Tuning an antibody against a staphylococcal YpoC-like protein

The surface this antibody covers is a patch of helices and neighboring loops on a YpoC-like domain-containing protein from Staphylococcus. It mixes hydrophobic side chains with charged ones and stretches of accessible backbone.

The target sequence is: MIDYKSQFLDLEHQLDALATKRLVGKPPSFELLDDYYHLLISYFKDINHISSIEALDDVHLIIKPFNLEERLTYILQRKHHYMGYQQMKTLKSELIKMHAAYRVRYEDDGAS

The binder is an antibody Fv with a heavy chain, VH, and a light chain, VL. It starts as: VH: QVQLVQSGAEVKKPGSSVKVSCKASGGSISDYLFSWVRQAPGQGLEYLGWIVPIFSNTKYNEKFKGRVTITADKSTSTAYMELSSLRSEDTAVYYCARGGSTKYSGDYPLAYWGQGTMVTVSS VL: DVVMTQSPLSLPVTLGQPASISCRSSQSLEDRNGNSYLYWFQQRPGQSPRRLIYKNSIRDSGVPDRFSGSGSGTDFTLKISRVEAEDVGVYYCMQDFSEPPTFGQGTKLEIK

A model of the two together, with the target as the first chain:
Amino acid sequence: MIDYKSQFLDLEHQLDALATKRLVGKPPSFELLDDYYHLLISYFKDINHISSIEALDDVHLIIKPFNLEERLTYILQRKHHYMGYQQMKTLKSELIKMHAAYRVRYEDDGAS
Amino acid sequence: QVQLVQSGAEVKKPGSSVKVSCKASGGSISDYLFSWVRQAPGQGLEYLGWIVPIFSNTKYNEKFKGRVTITADKSTSTAYMELSSLRSEDTAVYYCARGGSTKYSGDYPLAYWGQGTMVTVSS
Amino acid sequence: DVVMTQSPLSLPVTLGQPASISCRSSQSLEDRNGNSYLYWFQQRPGQSPRRLIYKNSIRDSGVPDRFSGSGSGTDFTLKISRVEAEDVGVYYCMQDFSEPPTFGQGTKLEIK
């Protein structure tokens, strides 16, 4: 089991430290931003039990934030920008909240 | 590195349509941004629009929105641009271009360019 | 649309001498965190354009270090510290801050 929350916090701590130096969106941040993106996509796939994010319209998604495809497109275009990082953080937070709500609603009956 | 190989030159009559292909080597095209840019003879560069194939998400320059259609076929690693209702002013070299690698250059547009496709519109 | 204005449009340069190309935009190309959405391209005679610089100042892989980009806000400059014969061609700036992306008119660099 991947500890996604801990890994997001570790990356956010490093990226937010770069942000105070106005370095998010500049070369020192690029590898961390790529790592954040890959963690975000990995988390999204895991909570939906899918292996690929291709053809999302053709897949039943358990956890599907509003305007997901448009937001993922923006992230692909801008993940090496500060605003791309902000969008990734927003999407991560929504996924965590929606997944927690889903688990309370549908998985608390799994005492079997 | 990726290579973008475009379809051959075309001569078209006014009022017809043209569809230019852009085949990418070197793997999946799904999560890259593909753009189309044109250059009339002796002129500068003009952006037409883009697609992100993984989501079939497109954006068009409003000057061409009613006449340009951009698509992609992930199974053949090929992007397409179709321009309809052709006019003599559409005579140009049409380029496809792909965004950069997520590892080093980011997903910034126009990192890799095809060889261009000359489209000549004449009566 | 954002208007990109290049100066000069024709730039004869003696081999081995520096060259400087100005690009001005009709609106700021910086986000609130100082990320610039300004690009430089080179088009050699008979060839497709080649991206030289992205984010105003970051050289693409394989671009010689004699090329540099600088500037901020609405005013940007491409410099070539020592012009070589292979640098002959047309240079374009481009913005990707506002849709649609727009190019400058081009600057033709020639060896005199």

All structures and binding outcomes here are computer predictions, not laboratory measurements. Residues are numbered sequentially along each chain, rather than by an antibody scheme. Each round mutates the best design so far, called the reference, and is compared with it.

What does VL N35T do in CDR-L1? It ranks worse than the reference. The asparagine donates or accepts a hydrogen bond at the backbone of target V24, and with threonine the binder can no longer be placed reliably. Threonine is also polar, but it is shorter and branched, so it may fail to reach that backbone.

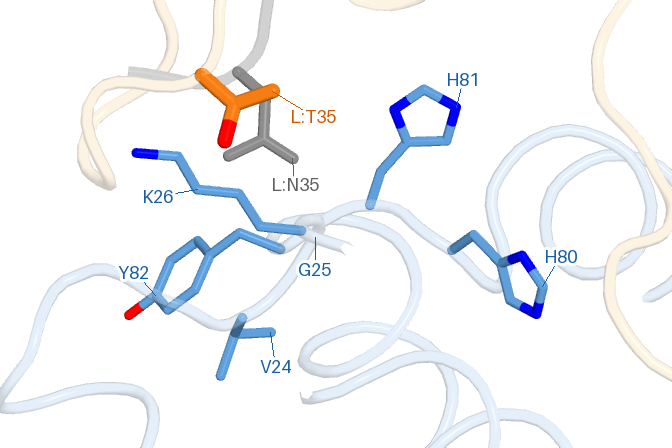
VL N35T is shown with the old side chain in gray, the new one in orange, and target residues including V24, G25 and Y82 in blue. These views use one predicted model apiece and draw its polar contacts as dashes; only those that persist from model to model count as bonds in the text.

How does VL N33A fare in the same loop? It is predicted to be harmless, but brings no gain and is not kept. Like asparagine, alanine rests against target Y82 and hydrogen bonds to target R22 through its backbone, while VL G34 gains a backbone hydrogen bond to target K26. The side-chain amide appears dispensable.

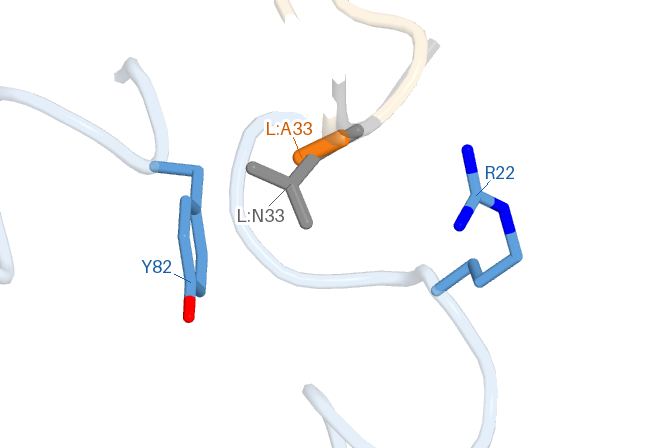
VL N33A is shown beside target R22 and Y82.

What comes of VL D96E in CDR-L3? The mutation is predicted to impair binding. Aspartate holds target R78 with both a salt bridge and a backbone hydrogen bond, whereas the glutamate variant has no dependable binding geometry. The charge is unchanged, which suggests that the extra methylene spoils the fit.

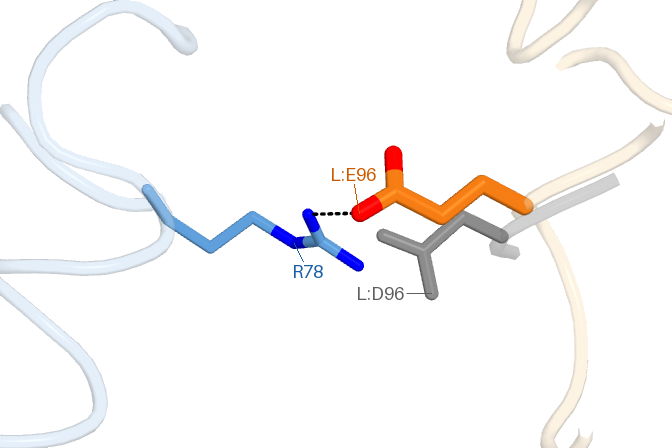
VL D96E appears with target R78.

What happens with VH F55Y in CDR-H2? It ranks far worse. The phenylalanine lies against target L56, E69, L72 and T73, and with tyrosine the whole complex becomes uncertain. A likely reason is that this leucine-lined spot suits a nonpolar ring and offers the added hydroxyl too little room or no partner.

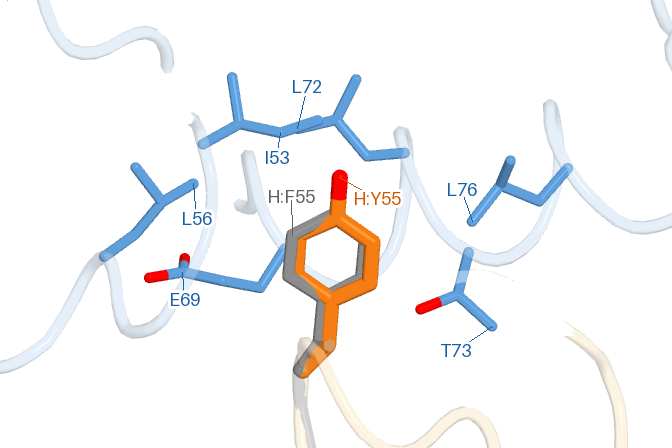
VH F55Y is overlaid on the reference pose among target I53, L56, E69, L72, T73 and L76.

And VH T102W, in CDR-H3? This is predicted to be very harmful. Threonine only grazes target K79, and the tryptophan variant cannot be positioned with confidence. So faint a contact does not explain the loss, though the large indole may crowd the interface or reshape the loop.

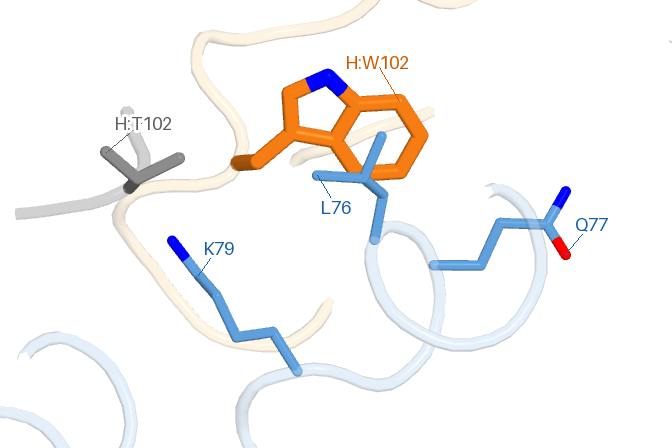
VH T102W is drawn near target L76, Q77 and K79.

Where does VH N57L, in CDR-H2, leave the design? It ranks far worse than the reference. Asparagine both touches target T73 and hydrogen bonds to it, and no reliable arrangement emerges with leucine. Leucine is similar in size but has no polar group, so the target's threonine probably needs a hydrogen-bonding partner here.

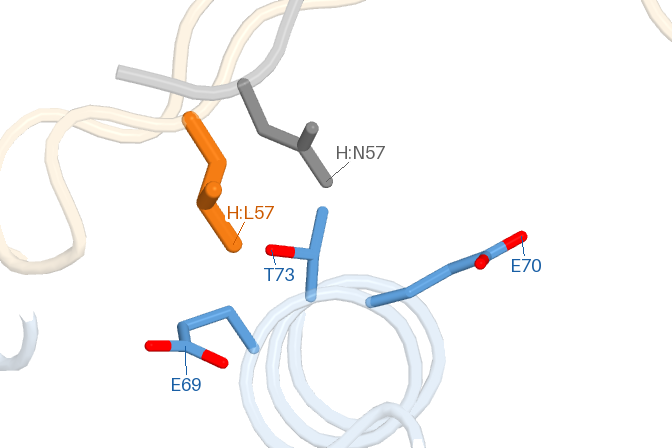
VH N57L is shown with target E69, E70 and T73.

What is the effect of VH I54L, also in CDR-H2? The ranking is about the same, and the reference stays. Leucine leans on target I53 and E54 just as isoleucine does. This spot seems to accept either branching pattern in a hydrophobic side chain of this size.

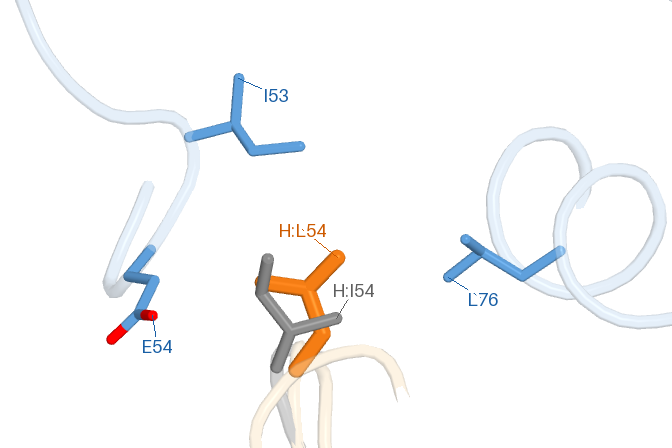
VH I54L appears beside target I53, E54 and L76.

How does VH D107G turn out in CDR-H3? It is predicted to impair binding greatly. Aspartate makes only glancing contact with target L76 and Q77, yet with glycine the binder's placement is in doubt. The contacts do not account for this. One possibility is that glycine makes the loop too flexible to hold its shape.

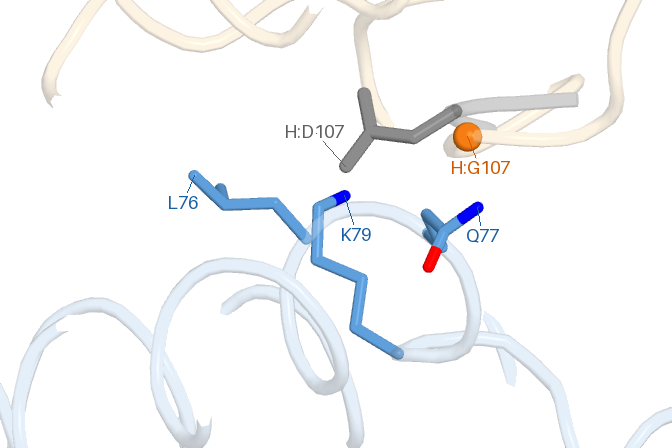
VH D107G is drawn with target L76, Q77 and K79.

What about VH K103N in the same loop? It ranks worse. The lysine has no consistent contact with the target, and the asparagine variant gives no trustworthy complex, so the contacts offer no explanation. Loop shape or longer-range charge attraction could be involved.

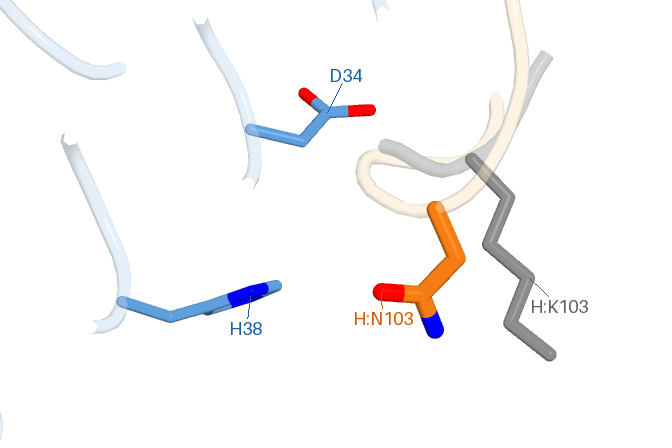
VH K103N is shown with target D34 and H38.

What does VH D107I do? Predicted binding is essentially unchanged, and the mutation is not carried forward. Isoleucine settles against target L76, which aspartate only brushes. VH F55 also reaches L76, VL R32 meets target Y82, and VL N33 hydrogen bonds to the backbone of target L23. In exchange, VH L33 loses target Q77, and VH Y108 loses its packing and hydrogen bond with target H80. Together with the glycine result, this suggests that having a side chain here matters more than its charge.

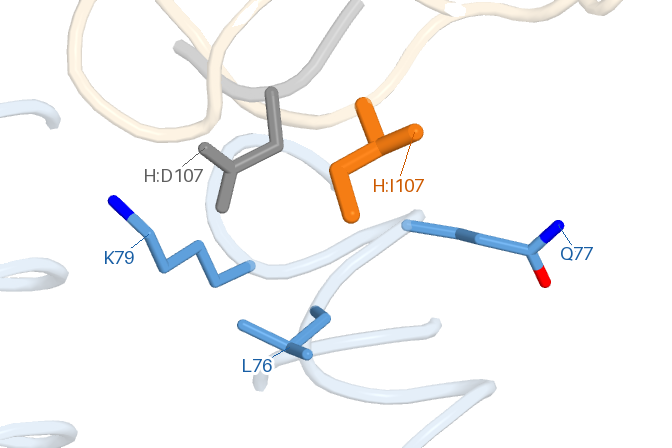
VH D107I appears near target L76, Q77 and K79.

How does the design respond to VL Y37A in CDR-L1? The mutation is predicted to be harmful. Tyrosine lies against target R78 and H81, and with alanine the binding mode is unresolved. An aromatic ring offers a broad surface for the flat groups of arginine and histidine, which a methyl group presumably cannot replace.

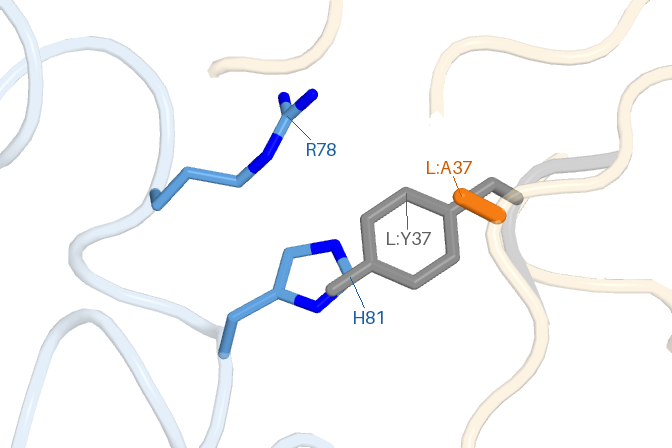
VL Y37A is drawn beside target R78 and H81.

What happens when VH Y108N in CDR-H3 comes together with VL N33D? The pair ranks better and becomes the new reference. The VH tyrosine sits against target H80 and H81 and hydrogen bonds to the H80 backbone, while the smaller asparagine only skims target Q77, R78 and H81. VL D33 keeps the backbone hydrogen bond to target R22 and the contact with target Y82, and VL K55 gains contact with target H81. Removing the ring may let the chains settle differently, but neither mutation is tried alone, so neither can take the credit.

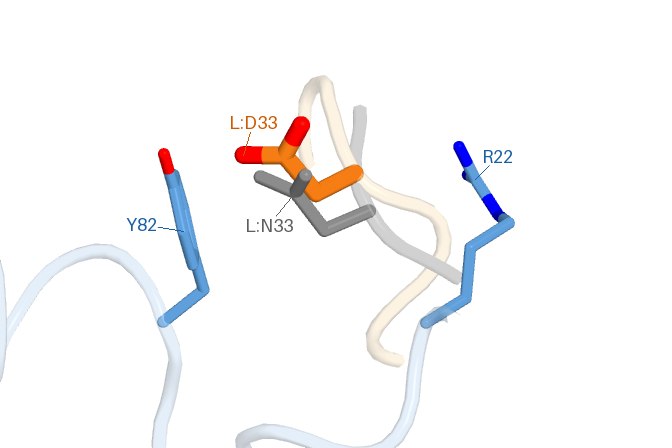
VL N33D is shown with target R22 and Y82.

From this reference, what does VL D33G bring? It ranks far better and is carried forward. Glycine gives up the backbone hydrogen bond to target R22 and the firm contact with target Y82, lightly touching those two and target V24. Nearby, however, VL D31 now meets target M83, and VL N35 gains a hydrogen bond to the Y82 backbone. Alanine gave no such benefit, albeit in the starting design, so glycine's backbone freedom may be what lets its neighbors fit more closely.

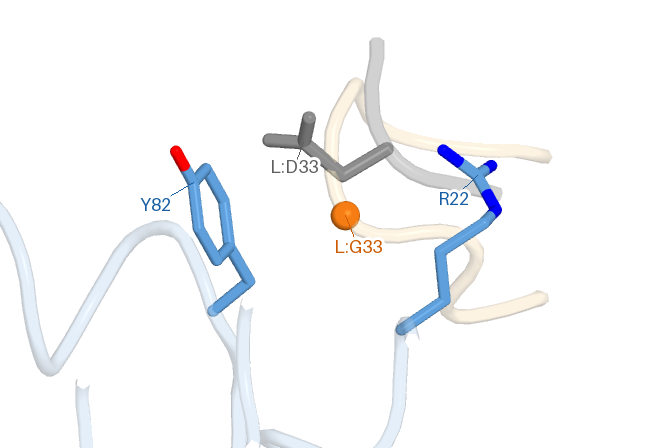
VL D33G appears beside target R22 and Y82.

How does VH F55R fare alongside VL I58K in CDR-L2? Together they are predicted to impair binding severely. In the reference, VH F55 nestles against target L56, E69 and L72, and VL I58 against target P27 and F30. The double mutant has no convincing placement. Both mutations put a charge on a hydrophobic contact, which is probably costly, but their shares of the loss cannot be separated.

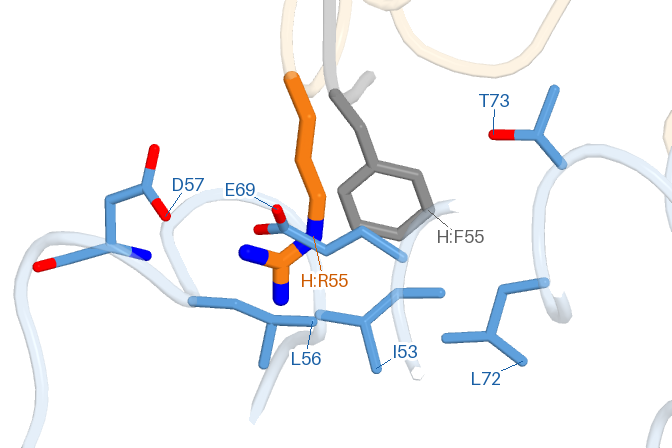
VH F55R is overlaid on the reference pose with target I53, L56, D57, E69, L72 and T73.

What follows from VL D31M in CDR-L1? The design ranks far worse. Aspartate rests against target M83, and the methionine variant leaves the interface uncertain. That contact alone does not explain the result, since two methionines can pack well. The short, charged aspartate may instead help to shape the loop.

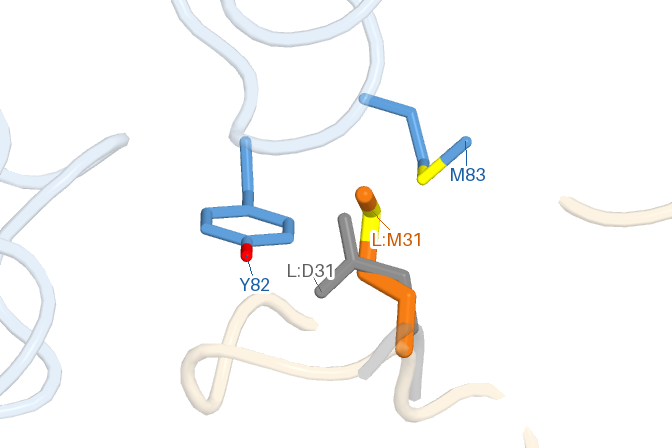
VL D31M is drawn near target Y82 and M83.

What does VL K55N do in CDR-L2? It is predicted to improve binding and becomes the reference. Lysine hydrogen bonds to the backbones of target G25 and H80 and lies against target H81. Asparagine keeps only the G25 bond, so the contacts do not explain the gain. A short, neutral amide may be less costly to bury here than a long, charged lysine.

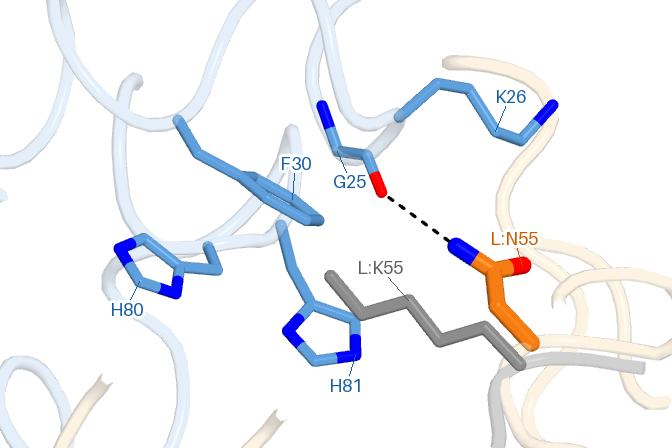
VL K55N is shown among target G25, K26, F30, H80 and H81.

The best design overall carries VH Y108N, VL N33G (by way of aspartate) and VL K55N. It ranks far better than the start, and its interface is predicted with confidence. Its sequence is: VH: QVQLVQSGAEVKKPGSSVKVSCKASGGSISDYLFSWVRQAPGQGLEYLGWIVPIFSNTKYNEKFKGRVTITADKSTSTAYMELSSLRSEDTAVYYCARGGSTKYSGDNPLAYWGQGTMVTVSS VL: DVVMTQSPLSLPVTLGQPASISCRSSQSLEDRGGNSYLYWFQQRPGQSPRRLIYNNSIRDSGVPDRFSGSGSGTDFTLKISRVEAEDVGVYYCMQDFSEPPTFGQGTKLEIK

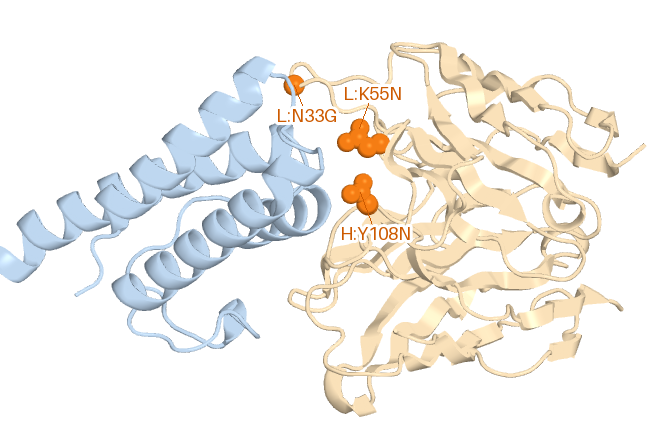
The final complex is shown with the target in pale blue, the binder in pale orange, and the side chains that differ from the start as orange spheres.

On the VH side, the predictions favor a nonpolar aromatic ring at F55, against target I53, L56, E69 and L72, and a hydrogen-bonding amide at VH N57 for target T73. VH position 54 takes isoleucine or leucine. VH position 107 accepts aspartate or isoleucine, and in the final design its aspartate hydrogen bonds to target H80. Other contacts go untested, including VH W50 against target T73 and Q77, and the salt bridges from VH K74 to target E54 and from VL E30 to target R22.

On the VL side, they favor aspartate at 96 for target R78, tyrosine at 37 against target R78 and H81, and aspartate at 31 beside target M83. The target's loop backbone is well served by asparagines, with VL N35 bonding to target V24 and Y82, and VL N55 to target G25. Glycine is preferred at VL 33, while the support for asparagine at VH 108 and isoleucine at VL 58 comes only from paired mutations.

The predictions argue against adding polarity at VH 55, placing tryptophan at VH 102, swapping VH K103 for asparagine, stripping the side chain from VH 107 or VL 37, and changing the length or chemistry of the short polar residues at VH 57 and VL 31, 35 and 96. They do not simply reward more contact at each position: at VL 33 and VL 55, a smaller residue that touches less of the target gives better predicted binding.